A nanobody against a Straboviridae glycine radical domain-containing protein

The binder covered a helical stretch on a glycine radical domain-containing protein from Straboviridae, together with neighbouring loops. The helix offered small nonpolar side chains among polar and charged ones, and the loops added histidine, leucine, proline and tyrosine. None of these binders was made or assayed; all structures and binding effects were computed.

Target sequence: MKAIQIMSGHLKGAIMLYTPEAIRILVAPGYQEDEILKQNSVKYQAIKTQIEEQETRDVEIESVQHAGQHLNVNVLSREHLMLAIEDPNRYPNLVVRISGYAVRFNALTPEQQRDIVTRTFTKHM

Starting nanobody (VHH): QVQLVESGGGLVQAGDSLRVSCAGSGFFSRMELMGWFRQAPGKEREFVASISRRGRTDYADSVRGRFTISRDNAESMMYLQMNSLKPEDTAVYYCAAVMYIIYGNGDYIFLEYWGQGTQVTVSS

Predicted structure:
């Protein structure tokens, strides 16, 4: 299935599932993961406008229930995750679980990747 | 401190026009999106219209063609011109806005602001 990634503007790098009824935030500055925004919120309307005004691309994601050959970030040491940031080819199938979906680690911006490392080892997950 | 205050509501007859206004204080020109929402008694709040900082507008299907949103950053005002009003348009009308604030180290916050509402009543 496909998510939308915003490629320009204030929300550059944000990844979300977008439908006319709701937006589910996978990762975005200023939002919580798995935040669901409905049409009657001003935040929904703001993101809809950003999607219309900014460059976007489709990002392929998978439900974690369909996970086969995924290598989850949670099973790597901090040192190995830092290697994944430095060399994207080291773990090409590495995913992070966001909101019940597997998002490829290499689709995240470098800042988002470092945030994942921090949260993974600060929260002892 | 950002505040949004609506005015211009009132009682009108079906078919009339009415203009509601939203006065803002502070950071008005930084609002990435401003809009109008409404809530009738016993119903959920619904989207009415929005206008972005760049002037892109959007409308709910129920009001498209009858309502016009506009924004004057120099005067810190947003307006909703409502034409051909129907009893179904009776609601409290709220203005709302969203602003991004970017802190050091790339942290963002996404602030939303709401007014207190102005009553619009359309008699048949």
């Amino acid at each position: 299935m496909k998510a939308i990634q915003i490629m320009s503007g204030h929300l550059k790098g944000a990844i979300m599932l977008y439908t006319p009824e709701a937006i589910r935030i996978l990762v975005a500055p200023g939002y919580q993961e798995d935040e669901i925004l409905k049409q009657n919120s001003v935040k929904y309307q703001a993101i809809k406008t950003q999607i219309e005004e900014q460059e976007t691309r489709d990002v392929e994601i998978e439900s974690v229930q369909h996970a086969g050959q995924h290598l989850n970030v949670n099973v790597l040491s901090r040192e190995h995750l830092m290697l994944a940031i430095e060399d994207p080819n080291r773990y090409p199938n590495l995913v992070v679980r966001i909101s019940g979906y597997a998002v490829r680690f290499n689709a995240l911006t470098p800042e988002q990747q470092r945030d994942i490392v921090t949260r993974t080892f600060t929260k002892h997950m | 401190q950002v505040q949004l205050v609506e005015s211009g509501g009132g009682l009108v007859q079906a078919g009339d026009s009415l203009r509601v206004s939203c006065a803002g204080s502070g950071f008005f020109s930084r609002m990435e999106l401003m809009g109008w929402f409404r809530q009738a008694p016993g119903k959920e709040r619904e989207f009415v219209a929005s206008i972005s900082r760049r002037g892109r507008t959007d409308y709910a299907d129920s009001v498209r063609g009858r309502f016009t949103i506009s924004r004057d950053n120099a005067e810190s005002m947003m307006y909703l011109q409502m034409n051909s009003l129907k009893p179904e348009d009776t609601a409290v009308y709220y203005c709302a806005a969203v602003m991004y604030i970017i802190y050091g180290n790339g942290d963002y916050i996404f602030l939303e602001y709401w007014g207190q509402g102005t009553q619009v009543t359309v008699s048949s």

Residues are numbered sequentially along each chain, without an antibody numbering scheme. Each round applied a swap to the parent, meaning the best design up to that point.

Round 1 made F110V in the binder's CDR3, where the phenylalanine had rested against target Y31, K43 and A46. The swap left the nanobody a stronger predicted binder and was carried forward. Valine lay against target G30 and Y31, while binder V98 gained contact with target K43. The smaller side chain may have let CDR3 settle more comfortably between loop and helix, even though binder E32 now approached the like-charged target E53.

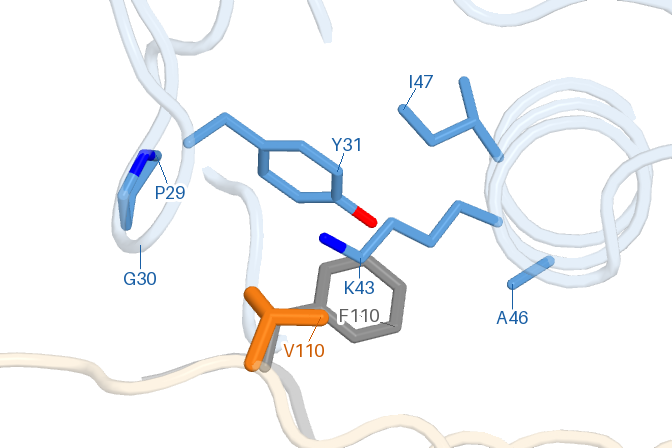
F110V near target P29, G30, Y31, K43, A46 and I47, with the old side chain gray, the new one orange and target residues blue. Each close-up shows one of several predicted models, with close polar atoms joined by dashes; a bond that most other predictions lack is treated as absent in the text.

Round 2 made Y108L, replacing a CDR3 tyrosine that lay against target P29. The mutant was expected to bind more avidly than the parent, and it became the new parent, carrying both swaps. Leucine kept P29 and also reached target H10 and L11, and binder I102 came to touch H10. A wholly nonpolar side chain probably suited this patch better than one tipped with a hydroxyl.

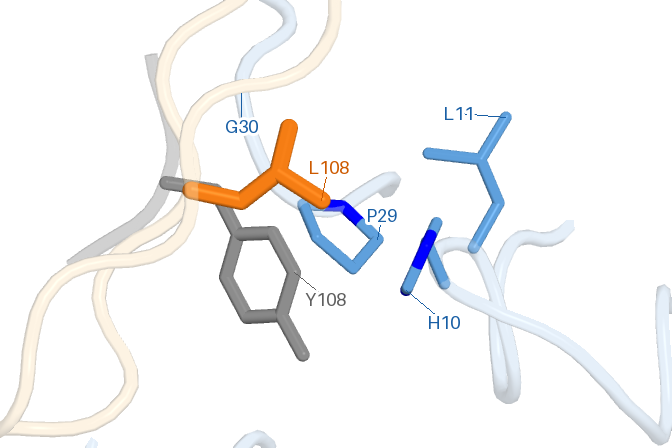
Y108L beside target H10, L11, P29 and G30.

Round 3 made V98R in CDR3, where the valine nestled against V42, K43 and A46 on the target helix. Predicted binding fell sharply, and the swap was discarded. The variant could not be placed reliably on the target, so its contacts were unknown. A long, positive arginine presumably could not fit a snug, largely nonpolar site next to a lysine.

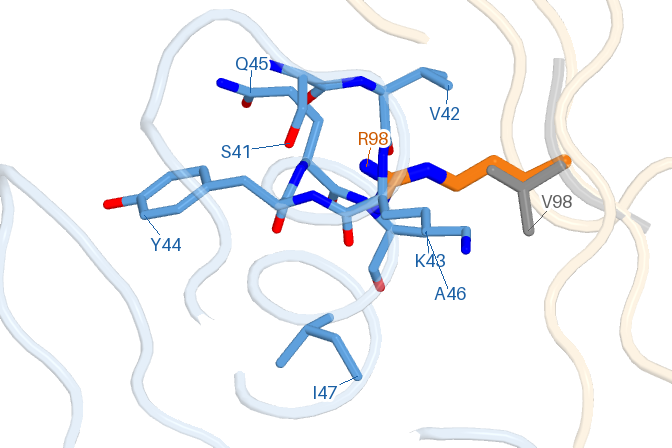
V98R laid onto the parent's pose, with target residues S41 through I47.

Round 4 made I109V at a CDR3 position with no lasting hold on the target. This left an about equally good binder in the prediction, so the parent stayed. Valine made no consistent contact either, which probably explains why losing a methyl group mattered so little.

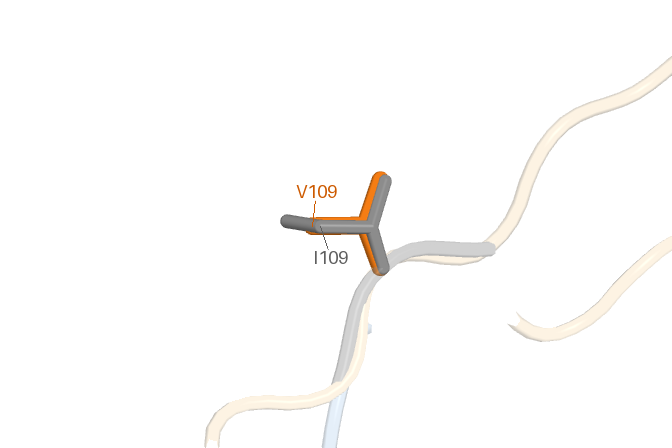
I109V, with no target residue near enough to be drawn.

Round 5 made D58N in CDR2. The aspartate formed a salt bridge with target K48 but also sat near the negative target E52. The mutant was expected to bind much as the parent did and was not kept. Asparagine hydrogen-bonded to both residues, while binder R56 lost its salt bridge to E52. Relief from repulsion may have offset the lost attractions.

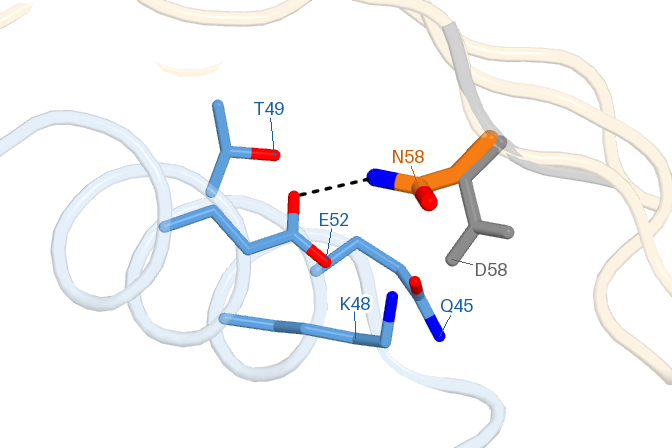
D58N with target Q45, K48, T49 and E52.

Round 6 made L108F, changing the CDR3 leucine that touched target H10, L11 and P29. Predicted binding stayed about level, and leucine was retained. Phenylalanine kept those contacts and added target G30. Since an aromatic ring was acceptable here, the original tyrosine's drawback seemed more likely to be its hydroxyl than its ring.

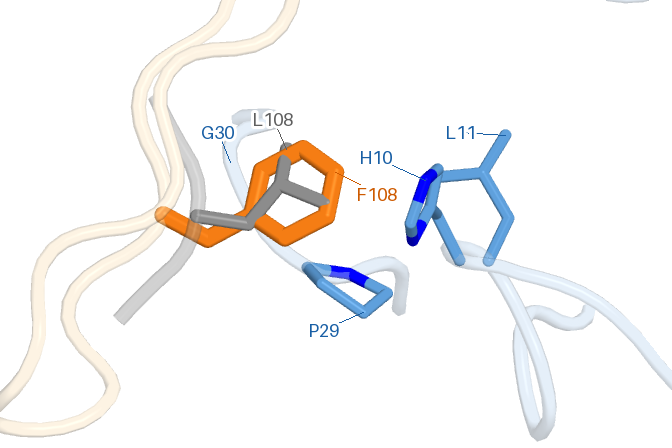
L108F beside target H10, L11, P29 and G30.

Round 7 made D58T, again replacing the CDR2 aspartate between target K48 and E52. The swap left the modelled binding essentially as good as before, and the parent stood. Threonine only grazed the two residues. Together with the asparagine result, this suggested that a salt bridge with a like charge next door offered little net benefit.

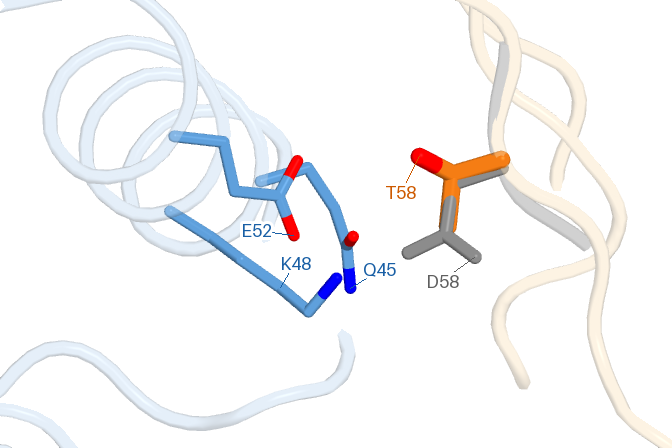
D58T with target Q45, K48 and E52.

Round 8 made R53L in CDR2, where the arginine just brushed target H10. The mutant was predicted to bind about as avidly as the parent and was set aside. Leucine found no regular partner on the target. The position apparently lay too far toward the rim for its charge to count.

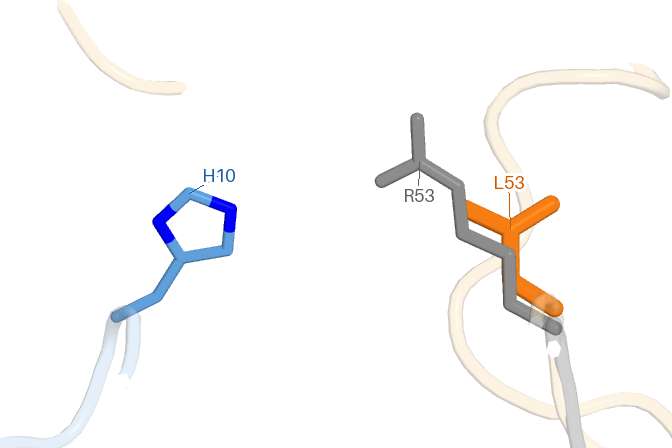
R53L near target H10.

Round 9 made Y100V, replacing a CDR3 tyrosine that leaned on target H10, L11 and Q50. Computed binding hardly moved, and the tyrosine stayed. Valine kept only H10. Binder E32 gained contact with that histidine, while binder I102 lost it and binder L108 lost target L11. The contacts did not explain why this thinner packing cost so little.

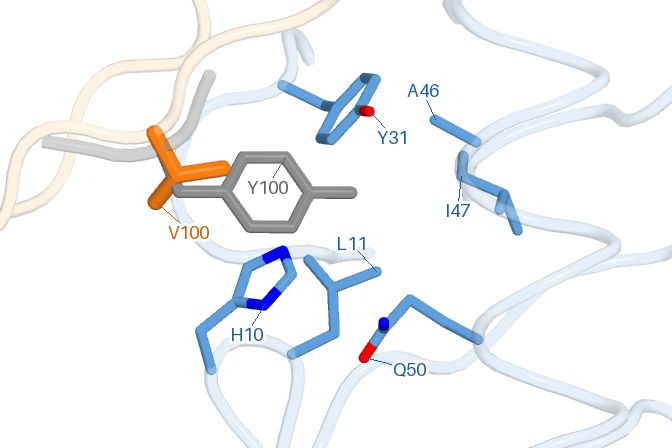
Y100V among target H10, L11, Y31, A46, I47 and Q50.

Round 10 made L33D in CDR1, where the leucine lay across Q45, A46 and T49 of the target helix. The swap left a weaker predicted binder and was dropped. Aspartate still touched A46 and T49 and hydrogen-bonded to the latter. Binder S50 picked up target Q45, but binder F37, R54 and W114 lost their packing against target Q45, E53 and V42, respectively. The hydrogen bond probably could not repay the cost of stripping water from a charged group, and the fit along the helix seemed to loosen.

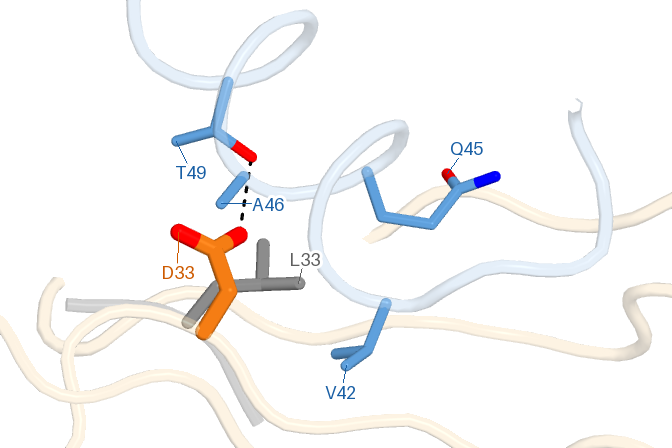
L33D against target V42, Q45, A46 and T49.

Round 11 made E32D, shortening a CDR1 glutamate that hydrogen-bonded to target Q50. The mutant was expected to hold the target about as well as the parent did, so it was not adopted. Aspartate lost the bond and merely skimmed target H10, while binder Y100 gained target Y31. Either the hydrogen bond was worth little or the new packing made up for it.

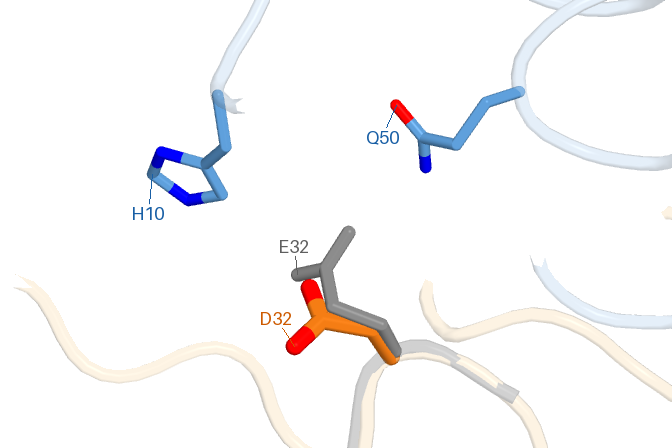
E32D near target H10 and Q50.

Round 12 made R54K in CDR2, where the arginine lay alongside target E53. Predicted binding held steady, and the parent was unchanged. Lysine made the same contact, as might be expected from exchanging one long, positive side chain for another.

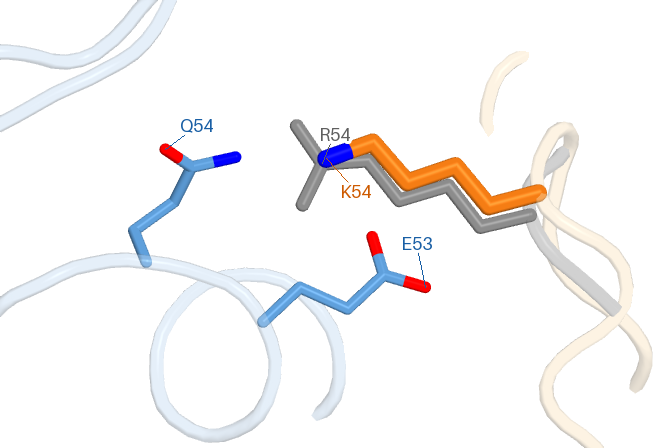
R54K beside target E53 and Q54.

Round 13 made L33V, returning to the CDR1 leucine over target Q45, A46 and T49. This left a binder of about equal predicted strength, and leucine stayed. Valine kept Q45 and A46, and binder S52 took over T49. Binder S50 and Y100 gained target Q45 and Y31, respectively, while binder F37 lost Q45 and binder R56 lost target E53. Compared with aspartate, valine suggested that nonpolar character mattered more here than exact length.

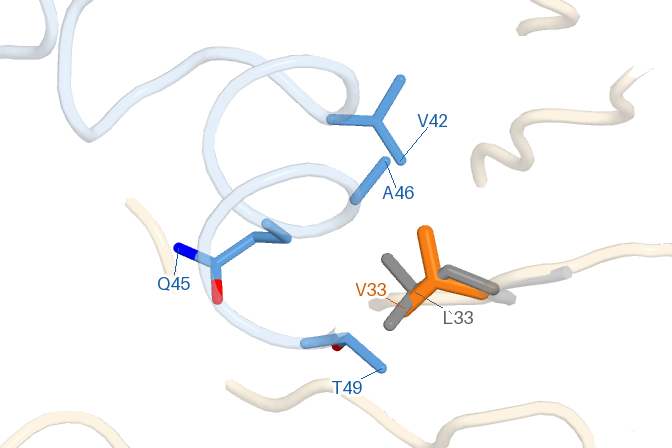
L33V against target V42, Q45, A46 and T49.

Round 14 made L108V, trimming the CDR3 leucine that met target H10, L11 and P29. The mutant was predicted to bind about as tightly as the parent and was not carried forward. Valine touched target P29 and G30 but no longer H10 or L11. Those lost contacts therefore seemed dispensable. What leucine, phenylalanine and valine shared was a purely hydrocarbon side chain against P29.

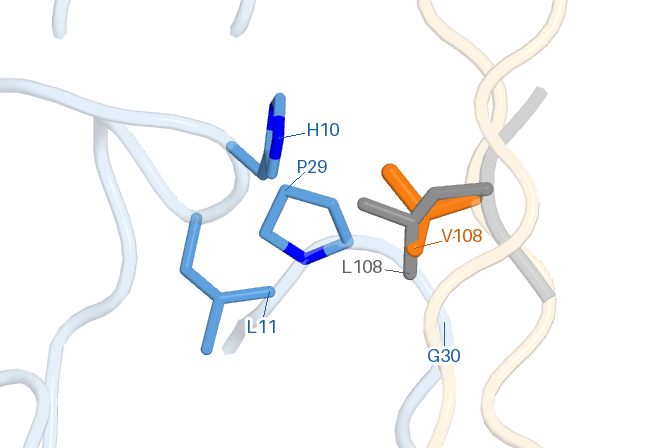
L108V beside target H10, L11, P29 and G30.

Round 15 made I102R in CDR3, where the isoleucine rested on target H10. Modelled binding stayed roughly where it was, and the parent was kept. Arginine hydrogen-bonded to the backbone of H10, and binder L108 lost target L11. This site was probably open enough to accept a long, charged side chain, with a polar contact standing in for a nonpolar one.

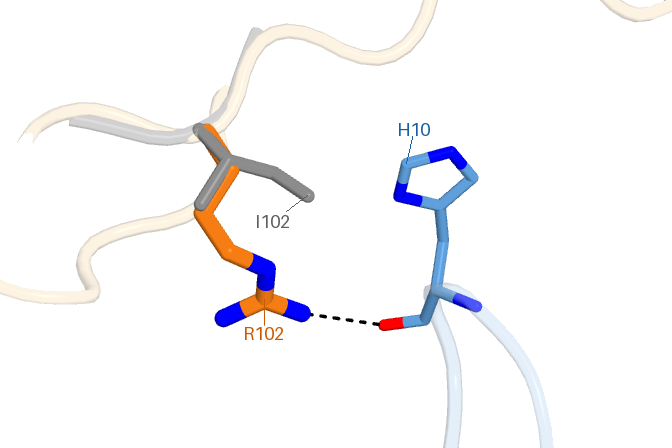
I102R near target H10.

Round 16 made E112M, replacing a CDR3 glutamate that sat against target V42 and K43. The swap left the nanobody a weaker binder in the prediction and was rejected. Methionine touched the same residues, but binder V98 lost K43 and binder Y100 lost target H10. The glutamate may have complemented the lysine's charge or helped position CDR3, although no salt bridge to K43 was seen.

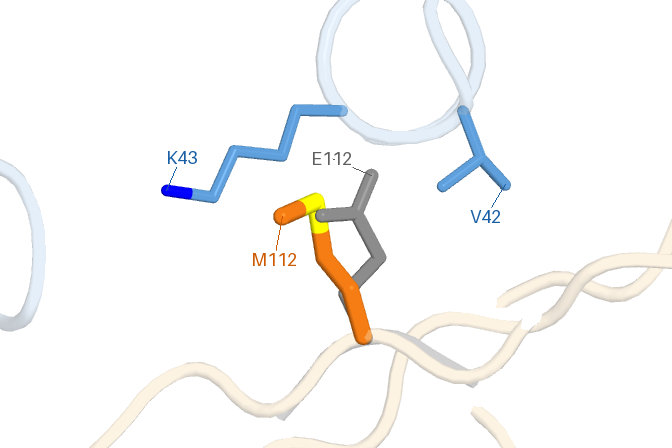
E112M against target V42 and K43.

Round 17 made R54H, changing the CDR2 arginine alongside target E53. The mutant was expected to bind much like the parent, which again stayed. Histidine also lay against E53. Since it is mostly uncharged at neutral pH, the position apparently did not need a full positive charge.

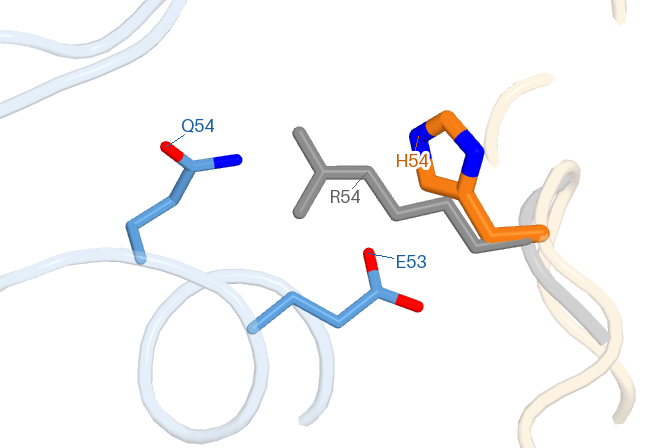
R54H beside target E53 and Q54.

The best design overall was F110V+Y108L. Its predicted binding was far better than that of the starting nanobody, although confidence in the modelled interface was only moderate.

Final sequence: QVQLVESGGGLVQAGDSLRVSCAGSGFFSRMELMGWFRQAPGKEREFVASISRRGRTDYADSVRGRFTISRDNAESMMYLQMNSLKPEDTAVYYCAAVMYIIYGNGDLIVLEYWGQGTQVTVSS

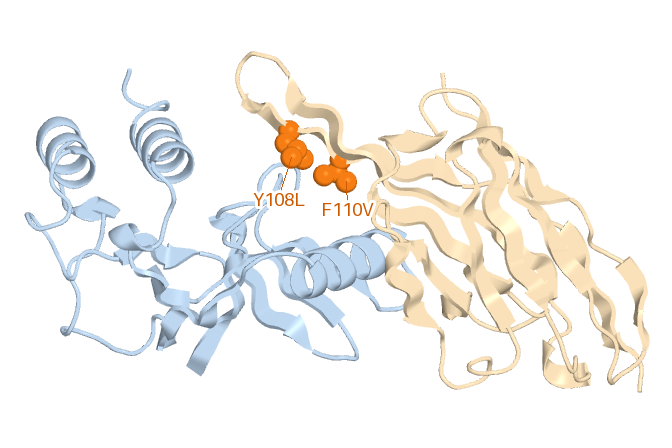
The whole final complex, with the target pale blue, the binder pale orange and the side chains changed from the start shown as orange spheres.

Against this target, the predictions favored compact nonpolar side chains over the helix face formed by V42, K43, Q45, A46 and T49. That meant valine at binder position 98 and leucine or valine at 33, with glutamate preferred to methionine at 112, beside target K43. Binder F37, R45, F47, A96 and W114 also contacted this helix or the loop before it, but were never varied. At the target loop from P29 to Y31, the predictions favored valine over phenylalanine at binder position 110, and a hydrocarbon side chain at 108, where leucine, phenylalanine and valine served about equally.

The rim was more forgiving. The swaps tried at binder positions 32, 53, 54, 58, 100, 102 and 109 made little predicted difference, even when they added hydrogen bonds. The changes to avoid were those that put a charge into the nonpolar core, as V98R and L33D did, or replaced the glutamate at 112 with methionine, or went back to the original phenylalanine at 110 or tyrosine at 108.